Q: The target is a thioesterase from a Marinimicrobia bacterium, possibly just one domain, and the binder is a nanobody.

Target sequence: MIQFCFMIHPGFNFKISSILNHKDLRKEDFEFISSIDTRWRDMDAIQHVNNATILSYYETVRVEFLGRLGFSLVKRQSNGVILASMQIDYFSQISHPSKIHVGCRITRIGTKSFDLCSALFSELSEYPISAGKFVLVTFDYINQKTIPISKSIKDSYLPFID

Starting design: QVQLVESGGGLVQAGGSLRLSCAASGYTSGIVAMGWYRQAPGKERELVAGILRRRGSTYYADSVKGRFTISRDNAKNTVYLQMNSLKPEDTAVYYCAAKVVNLIGYSYWGQGTQVTVSS

This is the structural model for those sequences.
Amino acid sequence: MIQFCFMIHPGFNFKISSILNHKDLRKEDFEFISSIDTRWRDMDAIQHVNNATILSYYETVRVEFLGRLGFSLVKRQSNGVILASMQIDYFSQISHPSKIHVGCRITRIGTKSFDLCSALFSELSEYPISAGKFVLVTFDYINQKTIPISKSIKDSYLPFID
Amino acid sequence: QVQLVESGGGLVQAGGSLRLSCAASGYTSGIVAMGWYRQAPGKERELVAGILRRRGSTYYADSVKGRFTISRDNAKNTVYLQMNSLKPEDTAVYYCAAKVVNLIGYSYWGQGTQVTVSS
Repeated sequence: MIQFCFMIHPGFNFKISSILNHKDLRKEDFEFISSIDTRWRDMDAIQHVNNATILSYYETVRVEFLGRLGFSLVKRQSNGVILASMQIDYFSQISHPSKIHVGCRITRIGTKSFDLCSALFSELSEYPISAGKFVLVTFDYINQKTIPISKSIKDSYLPFID
Repeated sequence: QVQLVESGGGLVQAGGSLRLSCAASGYTSGIVAMGWYRQAPGKERELVAGILRRRGSTYYADSVKGRFTISRDNAKNTVYLQMNSLKPEDTAVYYCAAKVVNLIGYSYWGQGTQVTVSS
């Protein structure tokens, strides 16, 4: 099974098994953890938190993390970031009320892009409810061009997951 | 709030071995990763090896792969760097560092321990 916290290897090689196993993720593996309380309205008609709402939990904490790294949270800034792609697995359902802990960790650095591994945890289990890989591109909105990875990204990088 | 104390540095001839230790105290439950950096005179500090506290996954700089091994003893809140087949270019001050949750980057540093490899 391909692990979603890493770049998927293009080869057919067994090294796919070295990609982060999402079931092995724990809150303690993340350099940044923040929490969100669910709302009654987050549930769909079958009384589970909607998958689209889960994306908003990921985004809320990601924006907080990126802000701490010094990225702009508004357009027309020279120190911006664009979400280029994401892969998300959903392992279990959650219902309101819940307190959701969301972890963020930078797991790959390229020239002008980086990967963010993120996972959601409830207080009911040490295992993640959901996990994903988010590919982010450093971008200068004023000059409309990609920019090199900042020192803050390099300092936050945890290259230990493989 | 985390204190790091390194030990094990010294003078050794090329081809020899040393084992560095770094003991963490204080708020150790918040440590996500620990690692070793080195800084040679006139050079920037570089990451040599790192280890995740919980998972034990490791990272090595290319210049030390196959020669250095990082390990941990979580019960003692200690990490080790076994340095084998030492070369004169490994001469540097070696610093232990810890990454703590919700503090961006490596947040705590030891005082450093000198490693000198003579030819």

How does the design sit?

A: All structures and outcomes here are computed rather than measured, and numbering is sequential along each chain, not an antibody scheme. In CDR2, R54 forms a salt bridge with target D29 and hydrogen-bonds to the target's D24 backbone. R55 also touches target D29, while L52, Y59 and CDR1's A33 gather around target F160. In CDR3, K99 pairs with target E31, N102 hydrogen-bonds along the target's E31–I33 strand, and I104 rests against the target helix carrying F65, R68 and L69. Each step edits the parent sequence, meaning the best design so far.

Q: What does I51E/Y59F do in CDR2?

A: It is predicted to be severely damaging. F59 keeps target P159 but trades F160 for I161, and binder N102 loses its bond to target R68. I51 only grazes the target. Because that position usually faces a nanobody's core, a buried charge may be the trouble.

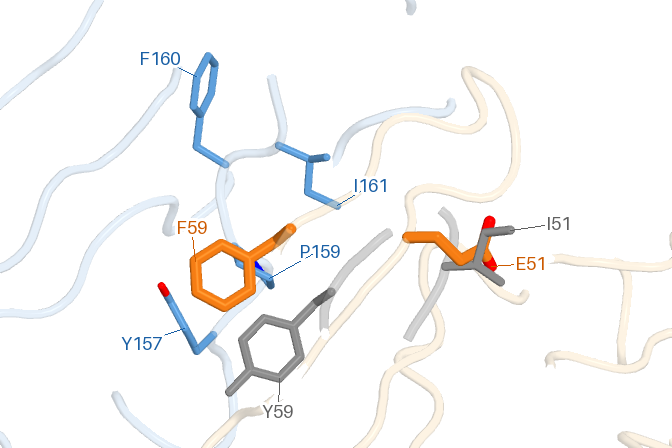
Y59F and I51E near target Y157, P159, F160 and I161, with old side chains gray, new ones orange and target residues blue. Dashes in these pictures mark polar contacts in a single prediction; the text follows the consensus of the predictions, so the two can differ.

Q: And R55L/V101P?

A: Predicted binding is weaker. L55 stays against target D29 and reaches F160, but binder A33 and Y59 lose F160. Position 101 hardly meets the target either way, though proline could constrain the backbone beside binder N102. Neither edit is tested alone.

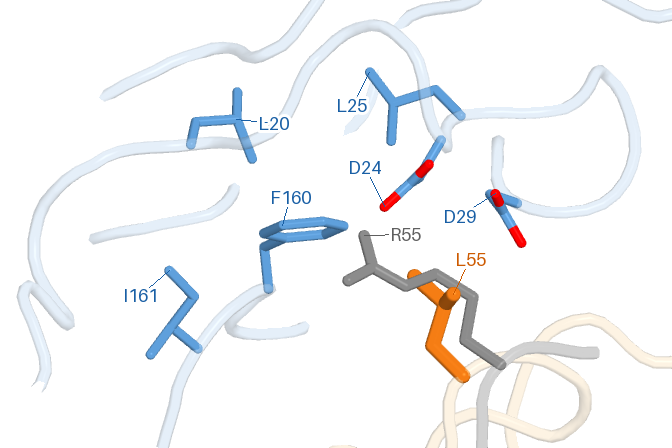
R55L with target L20, D29 and F160.

Q: How does R54E/K99H fare?

A: The predicted effect is strongly negative. E54 gives up the salt bridge to target D29 and lies against another acid, E28. H99 still touches target L158 but loses the bonds to E31 and D155. Removing positive charges from this acidic surface probably explains the drop.

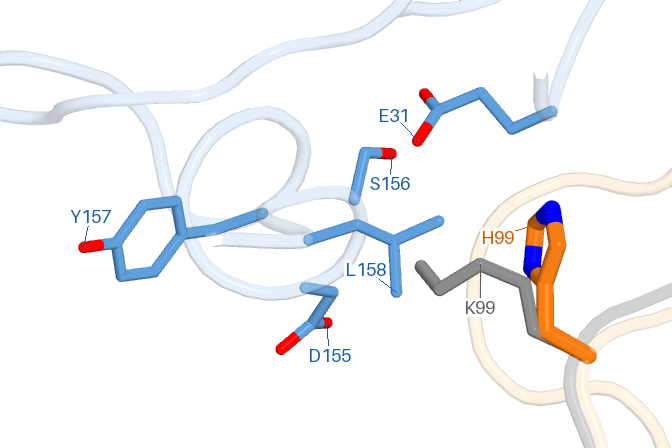
K99H with target E31, D155 and L158.

Q: What about R54L/G105T?

A: It is inferior by the score. L54 touches target R26 and E28, but leucine cannot reproduce arginine's bonds to D24 and D29. In CDR3, T105 reaches target S152 and D155, while binder K99 loses its salt bridge. A new bridge from binder R55 to target D29 apparently does not compensate.

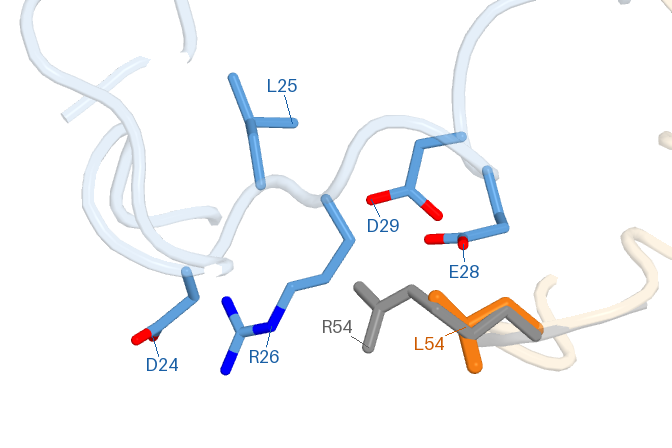
R54L with target D24, R26, E28 and D29.

Q: What comes of G50I/I104W?

A: The pair is predicted to be damaging. I50, in CDR2, gains target L158. W104 keeps target R68 and L69 but exchanges F65 for S152, suggesting that the broad ring fits this hydrophobic patch less well than an aliphatic chain.

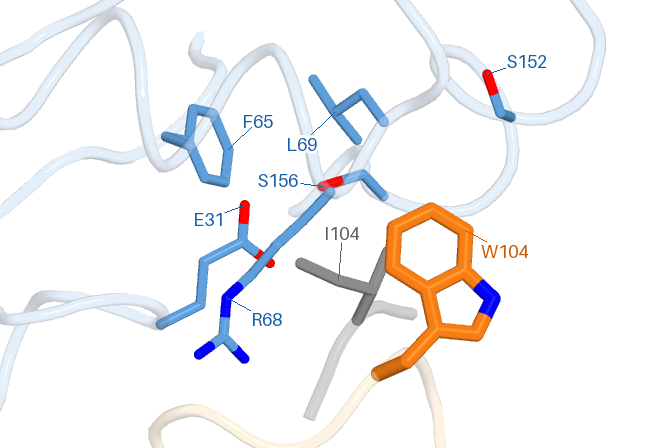
I104W with target F65, R68, L69 and S152.

Q: And L52A/I104L?

A: This is predicted to be advantageous and becomes the parent sequence. L104 retains the helix contacts and adds target E31 and F32, perhaps because leucine branches farther from the backbone than isoleucine. A52 meets target L158 instead of F160, as does binder A33, and binder Y37 gains a hydrogen bond to target D155. Either edit could contribute.

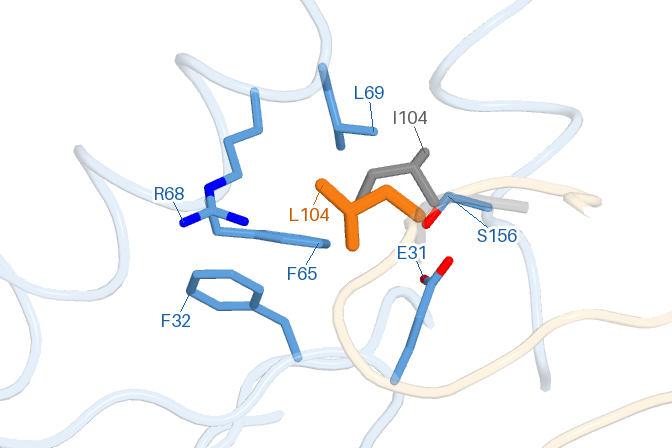
I104L with target E31, F32, F65, R68 and L69.

Q: What happens with V32L/K99R?

A: Predicted binding is much weaker. R99 keeps the bonds to target E31 and D155 and adds one to the S156 backbone, while L32, in CDR1, leans on target E31. However, the binder shifts, losing contacts from its A33, Y37 and R55. The larger side chains may displace it despite the conserved charge.

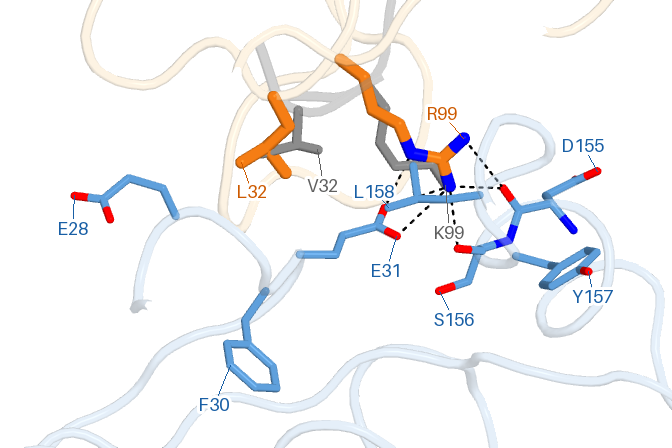
K99R and V32L with target F30, E31, D155 and S156.

Q: What does R55G/N102F give?

A: It is far inferior by the score, and the binder cannot be placed reliably, so new contacts are unknown. In the parent sequence, R55 bonds to target D24 and D29, and N102 runs along target E31–I33. Glycine removes the former side chain, and phenylalanine lacks asparagine's hydrogen-bonding amide. Either could unsettle the complex.

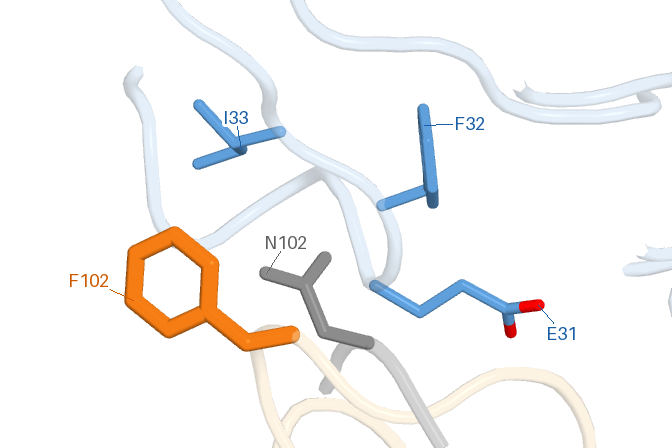
N102F with target E31, F32 and I33.

Q: How about R55L/Y59I?

A: The predicted effect is positive, and both edits are carried forward. L55 surrenders arginine's polar bonds but keeps target D29 and F160 and adds L20, hydrophobic neighbours that plausibly suit leucine. Binder R54 now holds the target's D24 backbone, and I59 touches target Y157–P159 as tyrosine did. R55L accompanied a decline earlier, so the partner edit or background evidently matters.

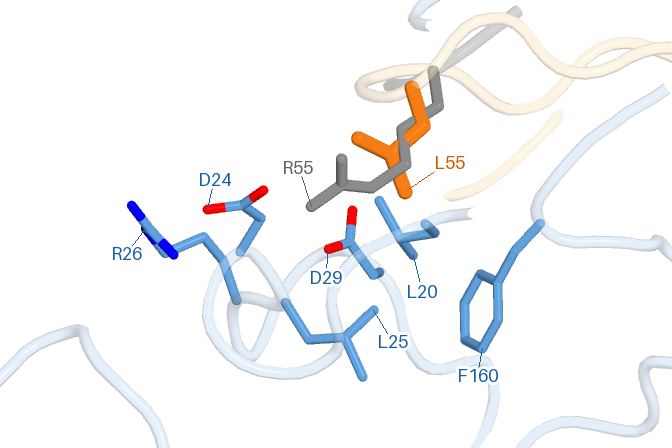
R55L with target L20, D24, D29 and F160.

Q: And L55Y/G105A?

A: It is predicted to be highly damaging. Y55 gains a hydrogen bond to the target's D24 backbone but loses L20. Alanine at binder position 105 loses glycine's backbone bond to target E31, possibly because the loop needs a conformation or close approach that glycine permits.

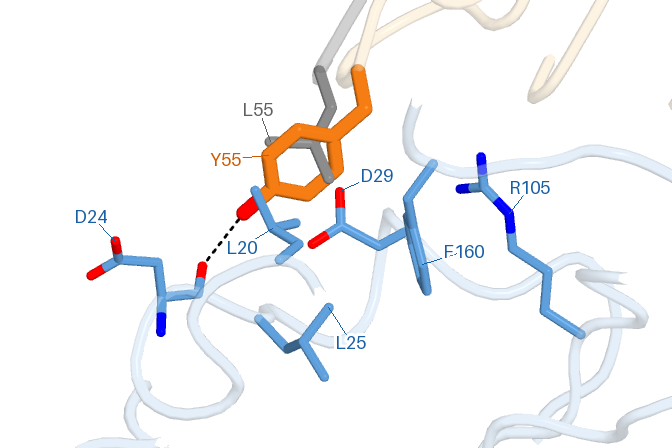
L55Y with target L20, D24, D29 and F160.

Q: What does R54Y/G105P do?

A: Predicted binding is far weaker. Y54 retains only target E28, losing the bonds to D24 and D29. P105 touches target L69, but proline has no backbone NH, and the bond to E31 disappears. The binder also shifts, and its S57 loses contacts with target P159 and F160.

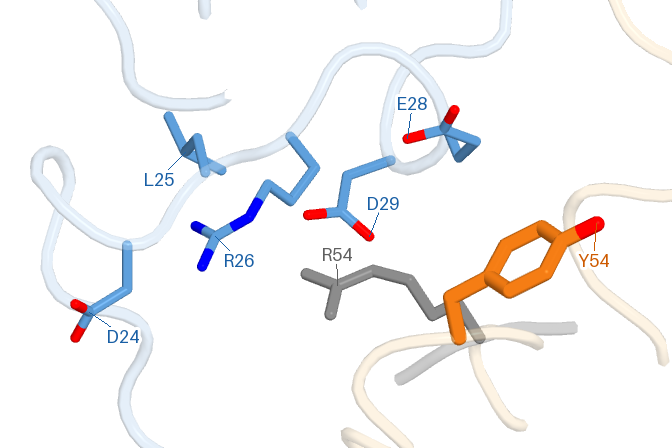
R54Y with target D24, R26, E28 and D29.

Q: How does A52V/T58Y compare?

A: It is inferior by the score. V52 touches target L158 just as alanine does. In CDR2, T58 hydrogen-bonds to target D162, whereas Y58 merely brushes P159. That loss, along with the bond from binder R54 to target D24, may account for the decline.

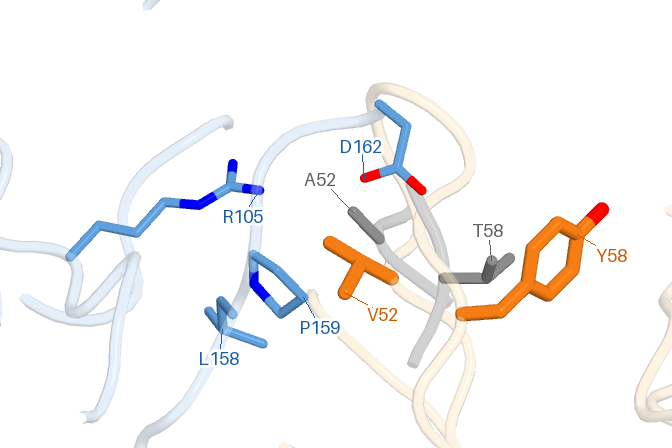
A52V and T58Y with target L158, P159 and D162.

Q: And R54L/L104I?

A: The predicted effect is negative. L54 keeps only target E28, and I104 trades target E31 for L69. Every replacement of binder R54 so far forfeits its D29 salt bridge and accompanies a decline, making that the likelier cause, though the return to isoleucine may contribute.

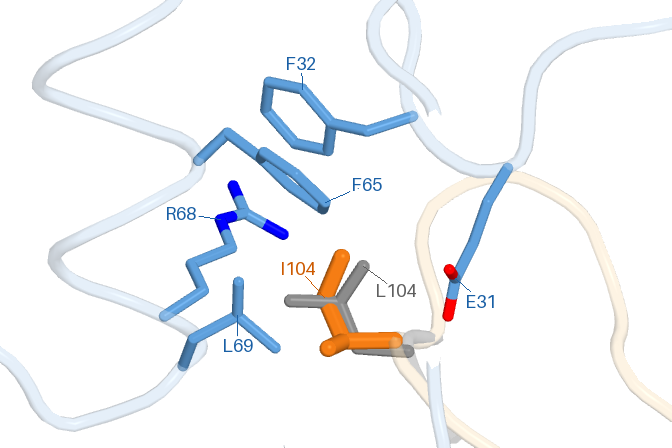
L104I with target E31, F32, F65, R68 and L69.

Q: What about G50E/Y106R?

A: It is predicted to be tolerated, with little change, and the parent sequence stays. E50 only skims target Y157 and L158, and R106, in CDR3, loses tyrosine's faint contact with target D155. Binder K99 and G105 both lose their bonds to target E31, so the contacts do not explain the neutral result.

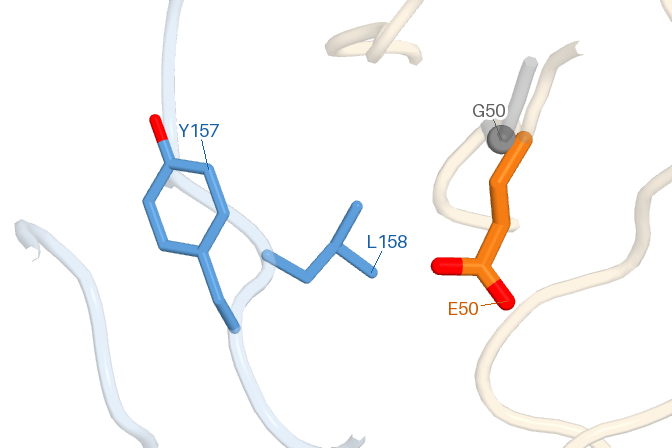
G50E with target Y157 and L158.

Q: What follows from A52V/L55M?

A: Predicted binding is weaker. M55 keeps target L20 and F160 but loses D29. V52 adds target R105 to its L158 contact, while binder I59 loses L158. Both designs containing A52V decline, hinting that a small residue fits better here.

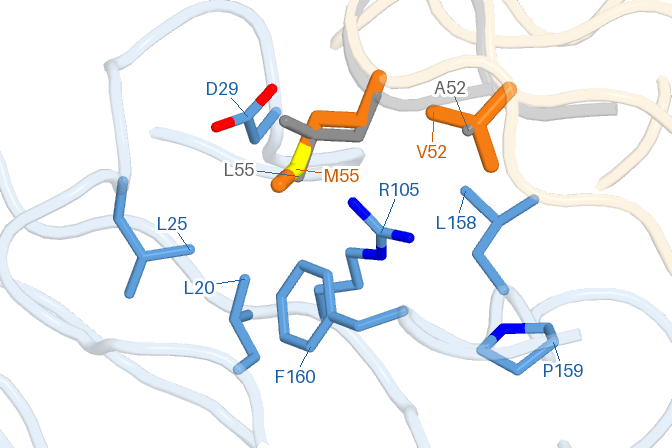
L55M and A52V with target L20, D29, R105, L158 and F160.

Q: How does I51R/G105Y turn out?

A: It is markedly inferior by the score. R51, like isoleucine, scarcely reaches target L158, so a charge facing the binder's core is again a possible cause. Y105 touches target S156 but loses the backbone bond to E31. Binder K99 also releases target D155, and L104 leaves E31, consistent with crowding in CDR3.

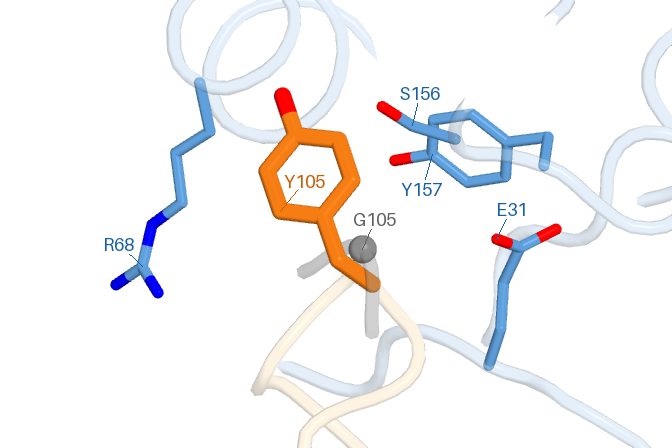
G105Y with target E31, R68 and S156.

Q: And A52Y/K99I?

A: The predicted effect is severely negative, and no dependable binding arrangement emerges. Isoleucine cannot supply lysine's salt bridge to target E31 or its bonds to the D155 and S156 backbone. Tyrosine may also be too large where alanine meets target L158. Both explanations rest on the parent's structure.

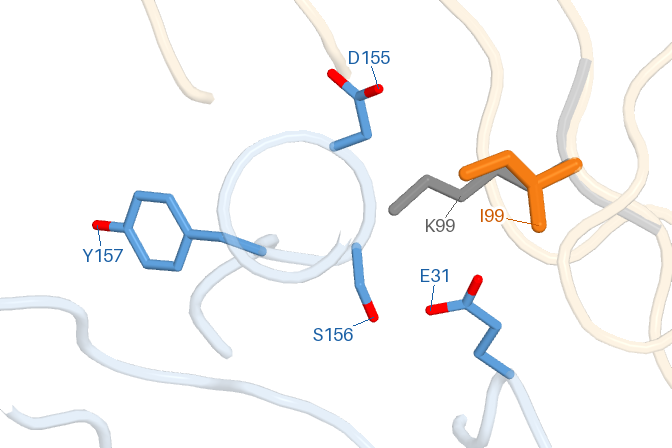
K99I laid onto the earlier design's pose, with target E31, D155 and S156.

Q: What does S57N/I59Y do?

A: It is superior by the score and becomes the parent sequence. In CDR2, N57 keeps serine's bond to the target's P159 backbone and its contact with F160, and the longer side chain adds a hydrogen bond to target R105. Y59 keeps target Y157 and P159 and exchanges L158 for D162. A backbone bond to target D162 passes from binder T58 to Y60. The added polar contact may help, but the edits are not separated.

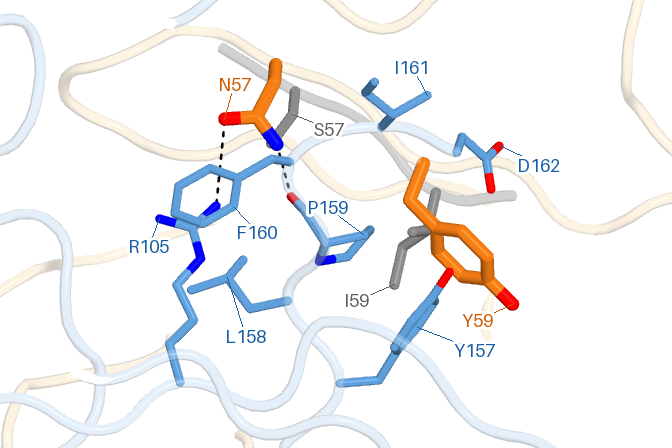
S57N and I59Y with target R105, Y157, P159, F160 and D162.

Q: Which design is best overall?

A: That one, carrying L52A/R55L/S57N/I104L, with Y59 restored. Its predicted binding is far stronger than the starting design's, and its interface is modelled with confidence.

Final design: QVQLVESGGGLVQAGGSLRLSCAASGYTSGIVAMGWYRQAPGKERELVAGIARRLGNTYYADSVKGRFTISRDNAKNTVYLQMNSLKPEDTAVYYCAAKVVNLLGYSYWGQGTQVTVSS

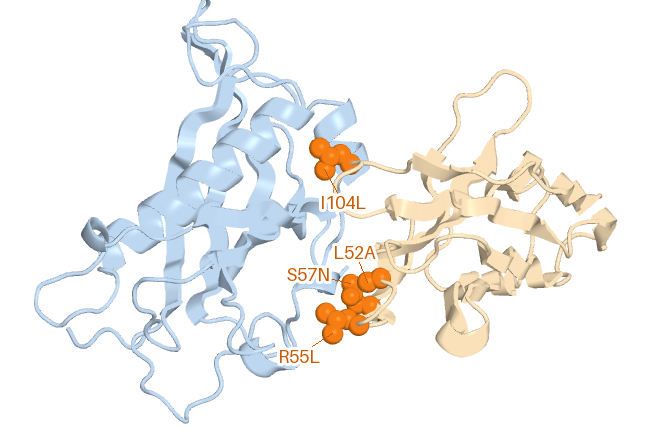
The whole final complex, with the target pale blue, the binder pale orange and side chains differing from the start as orange spheres.

Q: What does this target want from a binder?

A: The predictions favor positive side chains facing its acids: arginine at binder position 54 for target D29 and the D24 backbone, and lysine at 99 for target E31 and the D155 backbone. They favor leucine at 55, against target L20 and F160, and at 104, against target F32, F65, R68 and L69. Asparagine suits 102, along the target's E31–I33 strand, and 57, between target R105 and the P159 backbone. Tyrosine or isoleucine at 59 covers target Y157 and P159, while framework Y60 and K65 hold target D162.

Small residues appear preferable at binder positions 52 and 105, alanine and glycine respectively. The predictions argue against charge at 51, aromatic rings at 55, 102 or 104, and replacing R54 or K99, even with arginine at 99. Because every step pairs two edits, these preferences remain inferences, best supported where several replacements agree.